The target is a beta-prism lectin domain-containing protein from Vibrio anguillarum.

Target sequence: MFGYTGHSTAYTISVNNSDPLFVRSGAAIDAIGISRNAITGGNGGSFNSPLQLNQVASIDITSGKYWWGGEHVLALEFHLKNGSTVFMGSKHYAFSKKTERLQIPENSRIRNIKAWTAGWLIDGLQFEIVSEQANNDVKGIVHAGYTA

Starting minibinder: SPEEEYSRAAERFSRLMRAAGYPPSRDGYSDEGVDRMLAALARQLRGASPELREALRRLRRAWRAYKRARQQ

Structure prediction before any mutation:
């Protein structure tokens, strides 16, 4: 066996205020972060236009398998509050695909993004949703892809 | 469906490749890229087990059918 088989490290990306989301993608999601210069993941793919997470109503997260490796995050589809959609990555080339949907309720925001990577692709991805009301109560967690 | 058949064929082929110790490839990020990868694998696997060669043939057929379904 050569290449990565699921030995990924988890990185937590704290999202504050109106931080932009930076994503590198191509045939899969290569990297994710809130800074172009300190992005988590690999150097493959290319940067998508930065996205303001506070404009997002829901996210469809697709994971699946590449030919010889473990599971990877393949695509992100952002459904914006204004009705438009932003798509990153690709669903065409991997197999055994599964899609999870994250809803971002009114008066809620993403507080943390947890990303698993071994330095090539994003293998797993988790979003933590909190209320903007007092106490910042957790309202939801959605996980897609690799779990340790 | 063509997508489901592709997924089954790819999963079986990938499992057999791993069991036989073949290194992974990072090609295949386009329809043409996948075509090139599968053709190269057909050449590399001429001496491989009948089971592995059959799995590749099935995968290539399923890939072609899946491509056709996506282009319509």
């Amino acid at each position: 066996m050569f290449g990565y088989t699921g030995h990924s490290t988890a990185y937590t990306i704290s999202v504050n205020n109106s931080d932009p989301l930076f994503v590198r993608s191509g045939a899969a999601i290569d990297a994710i972060g809130i800074s172009r210069n300190a992005i988590t993941g690999g150097n493959g793919g290319s940067f998508n236009s930065p996205l303001q997470l506070n404009q997002v109503a829901s996210i469809d997260i697709t994971s699946g398998k590449y030919w010889w490796g473990g599971e990877h995050v393949l695509a992100l589809e952002f459904h914006l509050k204004n009705g438009s959609t932003v798509f990153m990555g690709s669903k065409h080339y991997a197999f055994s695909k599964k899609t999870e949907r994250l809803q971002i309720p009114e008066n809620s925001r993403i507080r943390n993004i947890k990303a698993w990577t071994a330095g090539w692709l994003i293998d797993g991805l988790q979003f933590e949703i909190v209320s903007e009301q007092a106490n910042n109560d957790v309202k939801g967690i959605v996980h897609a892809g690799y779990t340790a | 469906s063509p997508e489901e058949e592709y997924s089954r064929a790819a999963e079986r082929f990938s499992r057999l490749m791993r069991a036989a110790g073949y290194p992974p490839s990072r090609d295949g990020y386009s329809d043409e890229g996948v075509d090139r990868m599968l053709a190269a694998l057909a050449r590399q696997l001429r001496g491989a087990s009948p089971e592995l060669r059959e799995a590749l043939r099935r995968l290539r057929r399923a890939w072609r059918a899946y491509k056709r379904a996506r282009q319509q």

All structures and binding outcomes here are computed predictions, not measurements.

Q: In the binder, loop residue S25 rests on target W68, while in helix 2, D31 grazes target Y93 and V34 packs against target W67. Is S25→A/D31→Y/V34→M predicted to favour binding or disfavour it?

A: Disfavour it, so the starting design stays. The mutant cannot be placed reliably on the target. The larger helix 2 side chains may crowd the target's rings, but no single mutation can be blamed.

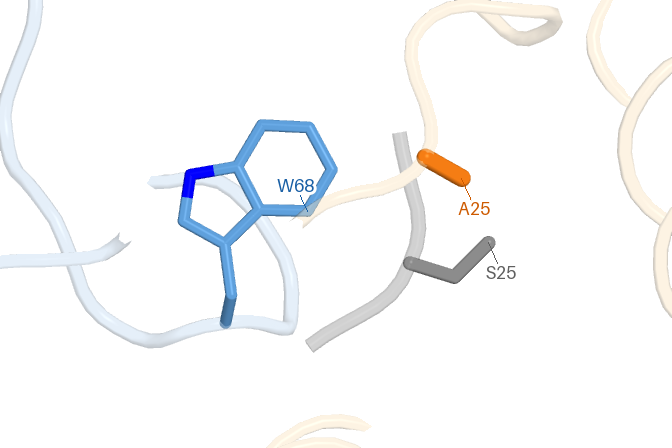
S25→A beside target W68, with the old side chain gray, the new one orange and the target blue. In every panel, a dashed line is a polar contact in that particular model; the description keeps to bonds found in a majority of the models.

Q: Binder A10, in helix 1, sits against target W67 and F95, and D31 just brushes target Y93. State whether A10→Q/D31→L is predicted to be favourable or unfavourable for binding.

A: Unfavourable, and no dependable binding arrangement emerges. Glutamine may be too long and polar for alanine's spot between the rings, though the loss of aspartate could matter too.

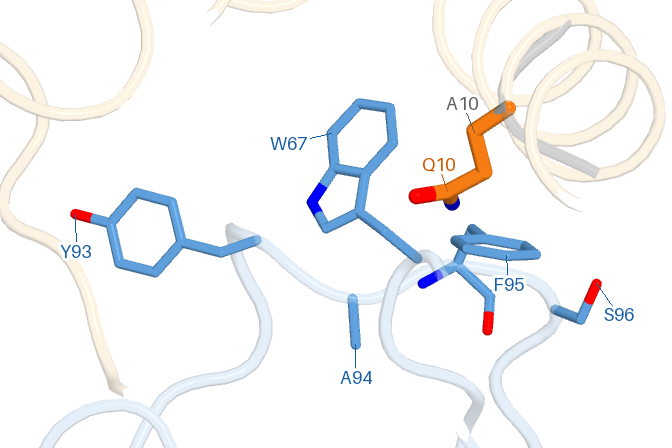
A10→Q, laid onto the earlier design's pose, near target W67, Y93 and F95.

Q: Binder M17, in helix 1, has no consistent contact with the target. Where does the M17→Y mutant stand against the starting design in predicted binding?

A: Ahead, making it the best design so far. The tyrosine has no consistent contact either, so its effect is probably indirect. Binder Y6 gains a hydrogen bond to target W67 and packing on target Y93, and binder S14 reaches target F95. Meanwhile, binder E11 loses its polar links to target K65 and S96, and binder P24 leaves target W68.

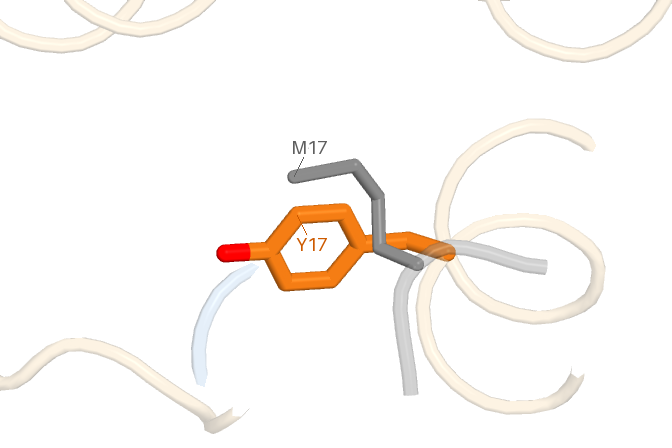
M17→Y, with no target residue close enough to draw.

Q: Binder R18, in helix 1, hydrogen-bonds to the backbone of target G69, and L38, in helix 2, packs against target W67. Is the R18→I/L38→E mutant predicted to be the better binder?

A: No, it is predicted worse. I18 touches target G69 without the hydrogen bond, E38 hardly reaches target W67, and binder S25 and V34 lose contacts with target W68. A carboxylate is probably a poor substitute for leucine against a tryptophan.

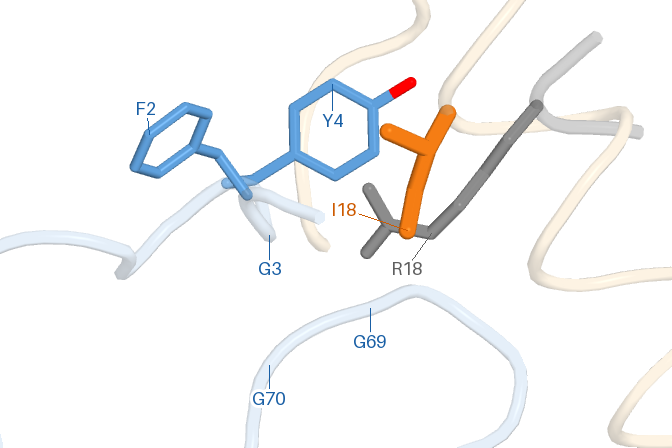
R18→I near target F2, Y4 and G69.

Q: Binder E11, in helix 1, lies against target F95, and loop residue Y29 against target A27, W120 and L121. Is E11→R/Y29→W expected to make a weaker binder?

A: Yes, weaker. R11 adds a hydrogen bond to the backbone of target F95, and W29 extends its packing to target Y66 and W68. These added contacts do not explain the setback.

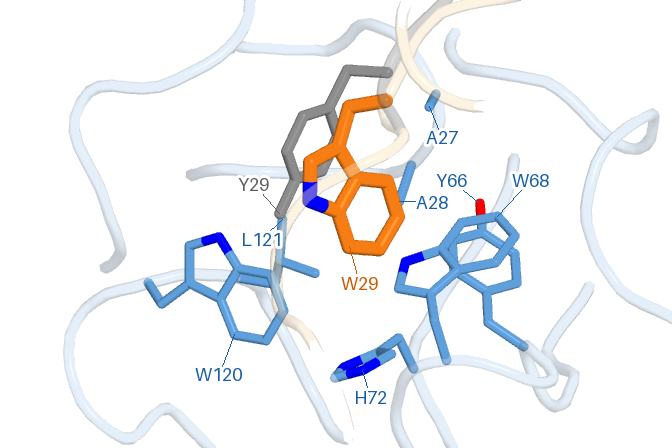
Y29→W among target A27, Y66, W68, W120 and L121.

Q: Binder Y6, in helix 1, packs against and hydrogen-bonds to target W67 and Y93. Binder D31 now hydrogen-bonds to target Y93, and the binder's own Y66, in helix 3, leans on target H92. Would Y6→H/D31→N/Y66→Q be expected to help or hurt the interaction?

A: Hurt, and badly. The mutant finds no reliable placement. Histidine is shorter than tyrosine and asparagine lacks aspartate's charge, so the bonding around target W67 and Y93 may suffer, but the mutations are not tested separately.

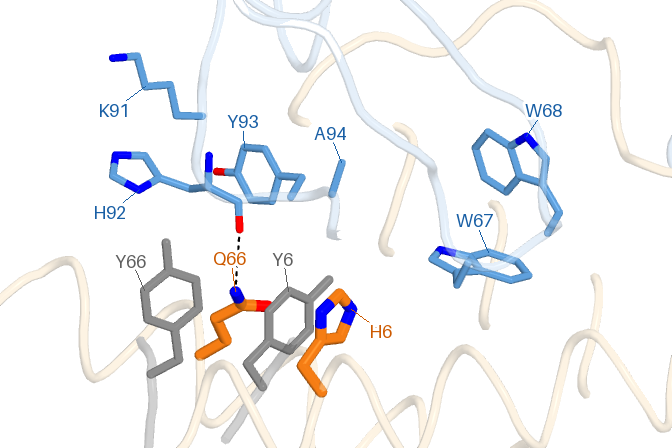
Y6→H and Y66→Q near target W67, H92 and Y93.

Q: Binder S7, in helix 1, touches target F95, loop residue P24 touches target Y4, and binder Y66 meets target H92. Does the prediction for S7→D/P24→V/Y66→Q favour binding or disfavour it?

A: It strongly favours it, and all three mutations are carried forward. D7 keeps the contact with target F95, hydrogen-bonds to the backbone of target S96 and forms a salt bridge with target K97, which binder E3 gives up. V24 packs on target W68, as does binder Y29. Q66 stays against target H92 and bonds to its backbone.

Any of these gains could contribute. Y66→Q also appears in the previous mutant, which suggests that the trouble there comes from its companions.

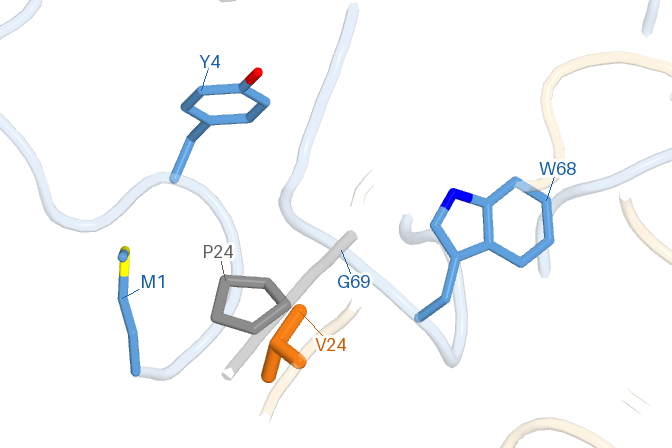
P24→V near target Y4, W68 and G69.

Q: Binder loop residue R26 skims target M1, and V34 packs against target W68 and Y93. State whether R26→L/V34→I looks favourable or unfavourable for predicted binding.

A: Very unfavourable. L26 reaches target W68 and W120, but I34 keeps only target Y93. Binder D7 loses its bond to target S96, and binder D31 its packing on target Y93. Isoleucine's extra carbon may disturb a close fit, although L26 could also be responsible.

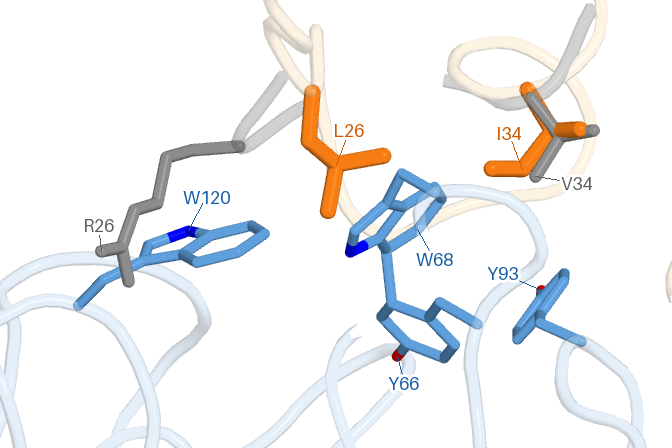
R26→L/V34→I near target W68, Y93 and W120, with the old binder laid onto the new pose.

Q: Binder L41, in helix 2, touches target W67, and Q66 both packs against and bonds to target H92. Where does modelled binding put L41→H/Q66→H relative to the best design so far?

A: Behind it. H41 still meets target W67, while H66 keeps the backbone bond but loses the packing. Binder D31 also stops packing on target Y93. New contacts with target M1, F2 and K97 do not compensate, perhaps because polar histidine suits the tryptophan less well than leucine does.

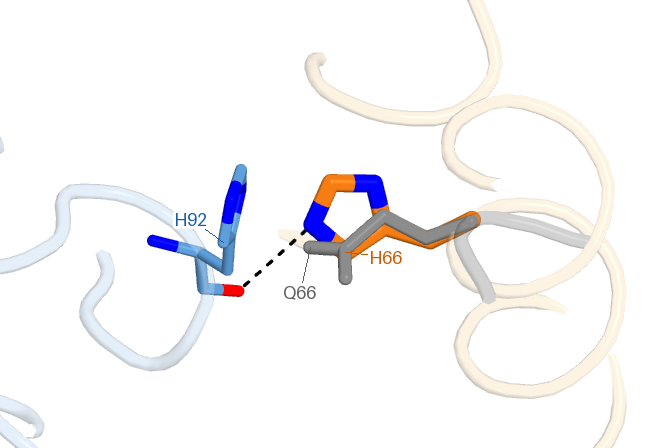
Q66→H beside target H92.

Q: In helix 1, binder A10 nestles against target W67 and F95, and F13 against target W67. Is A10→I/F13→Y predicted to give the better binder?

A: No, a far worse one, with no trustworthy pose. Both mutations add bulk beside target W67. Together with the earlier A10→Q mutant, this hints that position 10 needs to stay small, though neither mutant isolates it.

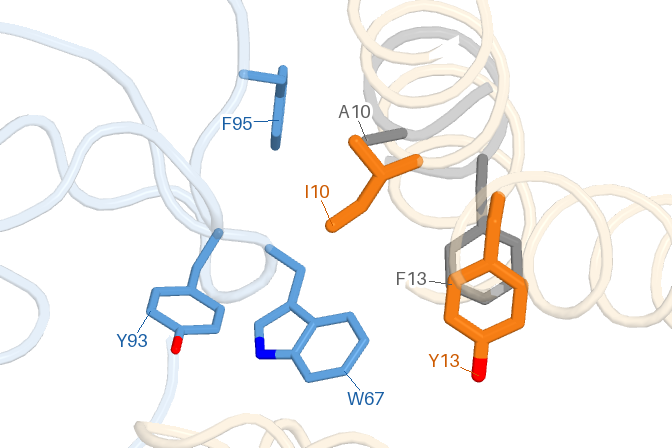
A10→I/F13→Y near target W67, Y93 and F95.

Q: In the binder's loop, S25 shares a backbone-to-backbone hydrogen bond with target W68, and Y29 contacts target A27, Y66, W68 and W120. Does S25→Y/Y29→F weaken predicted binding?

A: No, it is about unchanged, and the mutant is not kept. Y25 only grazes target W68, F29 loses that residue but holds the other three, and binder D31 no longer packs on target Y93. The serine's bond and the hydroxyl at position 29 seem dispensable, unless the mutations offset each other.

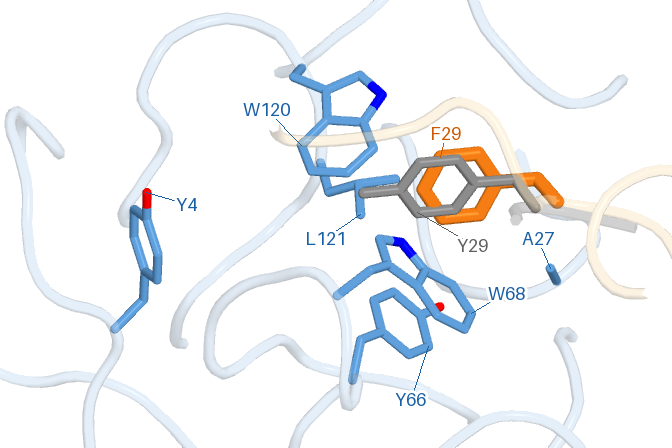
Y29→F among target A27, Y66, W68 and W120.

Q: Binder V24 rests on target W68, while D27, in the same loop, has no lasting target contact. Would V24→Y/D27→P help or hurt the modelled interaction?

A: Help, and this becomes the best design so far. Y24 spreads across target G3, W67, W68 and G69, and P27 joins it on W68, although binder R18 loses its bond to target G69. Glycines leave room for a flat ring, and proline may stiffen the loop, so either mutation could be useful.

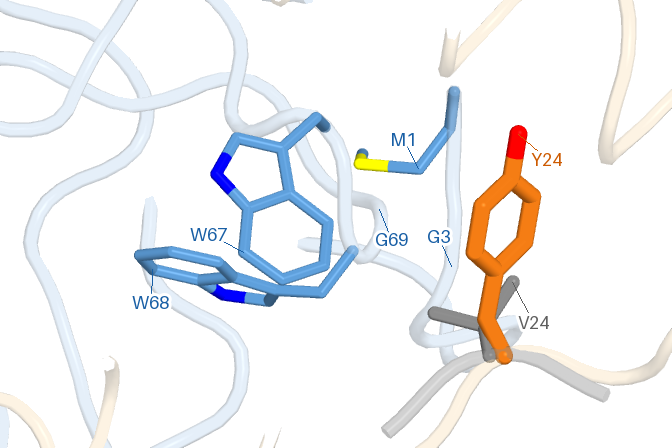
V24→Y near target G3, W67, W68 and G69.

Q: Binder E3, in helix 1, brushes target H92. D31 hydrogen-bonds to target Y93 through both backbone and side chain, and L59, in helix 3, packs on target W67. Is E3→D/D31→G/L59→M computed to favour binding or disfavour it?

A: Disfavour it heavily. D3 and G31 make no sustained contact, M59 stays on target W67, and the binder shifts. Binder S14 gains a backbone bond to target W67, but binder Y6 and A10 lose contacts there, and binder Y29 leaves target A27. Aspartate 31 may anchor the pose: every mutant replacing it fares worse, though always alongside other mutations.

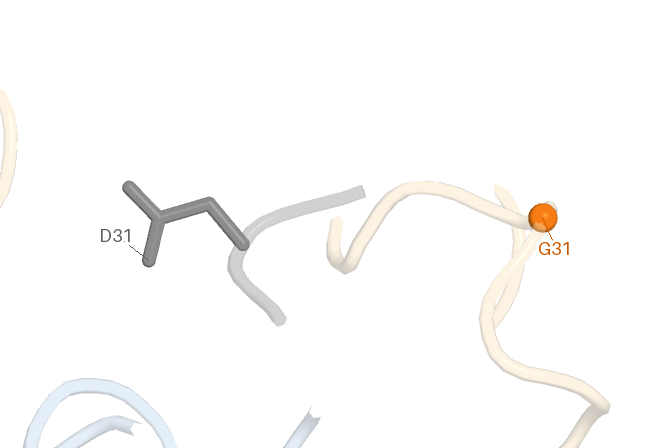
D31→G, with the old binder laid onto the new pose and no target residue close enough to draw.

Q: Binder F13 and L59 meet target W67 from helices 1 and 3. State whether F13→H/L59→A is expected to be favourable or unfavourable for binding.

A: Highly unfavourable, with no credible placement on the target. Both mutations reduce the nonpolar surface around the tryptophan and may also loosen the packing between the binder's helices.

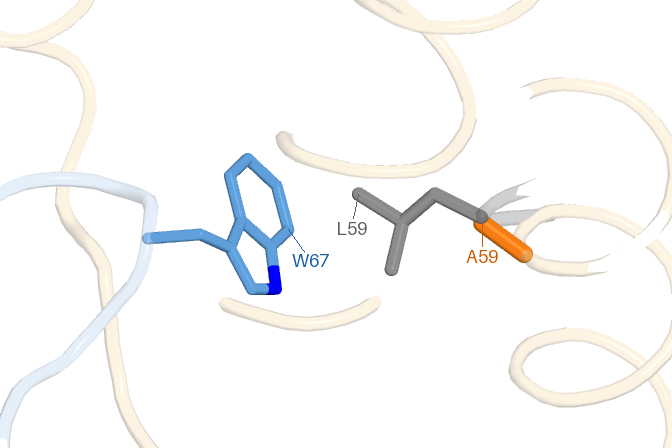
L59→A, laid onto the earlier design's pose, beside target W67.

Q: Binder S14, in helix 1, lies against target W67 and F95. Where does S14→R stand against the best design so far in predicted binding?

A: Far behind. R14 keeps both contacts and adds hydrogen bonds to the backbone of target Y66 and G69, while binder Y24 loses its packing on G69. This lone mutation accounts for the decline, probably because a long, charged side chain crowds a site that fits serine.

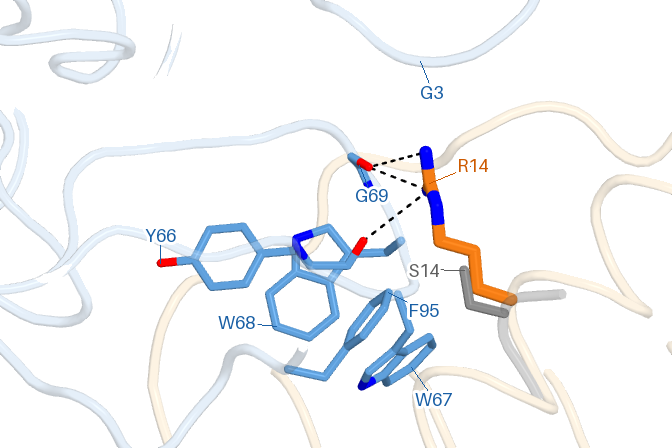
S14→R near target Y66, W67, G69 and F95.

Q: Binder R26 now touches target W120. Y29 packs against target A27, Y66, W68 and W120, and hydrogen-bonds to W68. Is the R26→P/Y29→L mutant predicted to be the better binder?

A: Yes, predicted better, and it is kept. P26 packs on target W68. L29 gives up the hydrogen bond but retains all four packing partners and adds target L121. A compact nonpolar residue may fit this hollow well, and another proline may steady the loop, but their contributions cannot be separated.

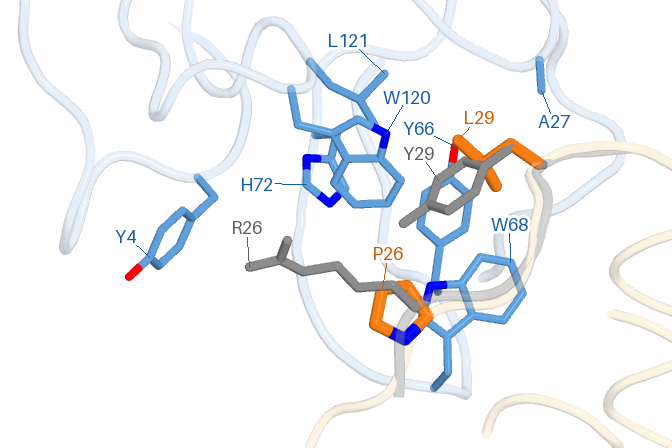
R26→P/Y29→L near target A27, Y66, W68, W120 and L121.

This last mutant is the best overall, predicted to bind far better than the starting design through a confidently modelled interface. It carries S7→D/M17→Y/P24→Y/R26→P/D27→P/Y29→L/Y66→Q.

Final sequence: SPEEEYDRAAERFSRLYRAAGYPYSPPGLSDEGVDRMLAALARQLRGASPELREALRRLRRAWRAQKRARQQ

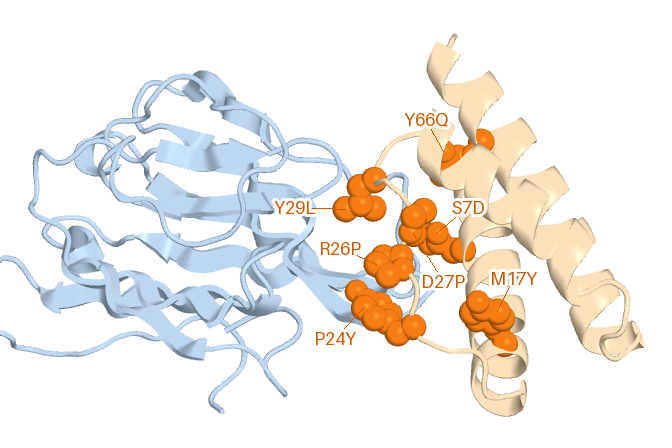
The final complex, with the target pale blue, the binder pale orange and side chains that differ from the start as orange spheres.

The predictions favour a binder that closely surrounds the target's aromatic loop residues, although most individual preferences are inferred from combined mutations. Target W67 takes nonpolar packing from binder F13, M37, L38, L41 and L59, with small side chains at binder positions 10 and 14, which also meet target F95. Target W68 suits the binder's Y24, P26, P27 and V34, while binder L29 extends to target A27, Y66, W120 and L121.

The favoured polar contacts are specific. Binder Y6 bonds to target W67 and Y93, binder D31 to target Y93, and binder Q66 to the backbone of target H92, while an acid at binder position 7 pairs with target K97. Binder W63 and R70 add packing on target Y93 and H92, respectively.

The predictions argue against enlarging binder positions 10, 14 or 34, replacing Y6 or D31, or making the nonpolar lining around target W67 more polar. Extra contacts alone do not ensure better predicted binding.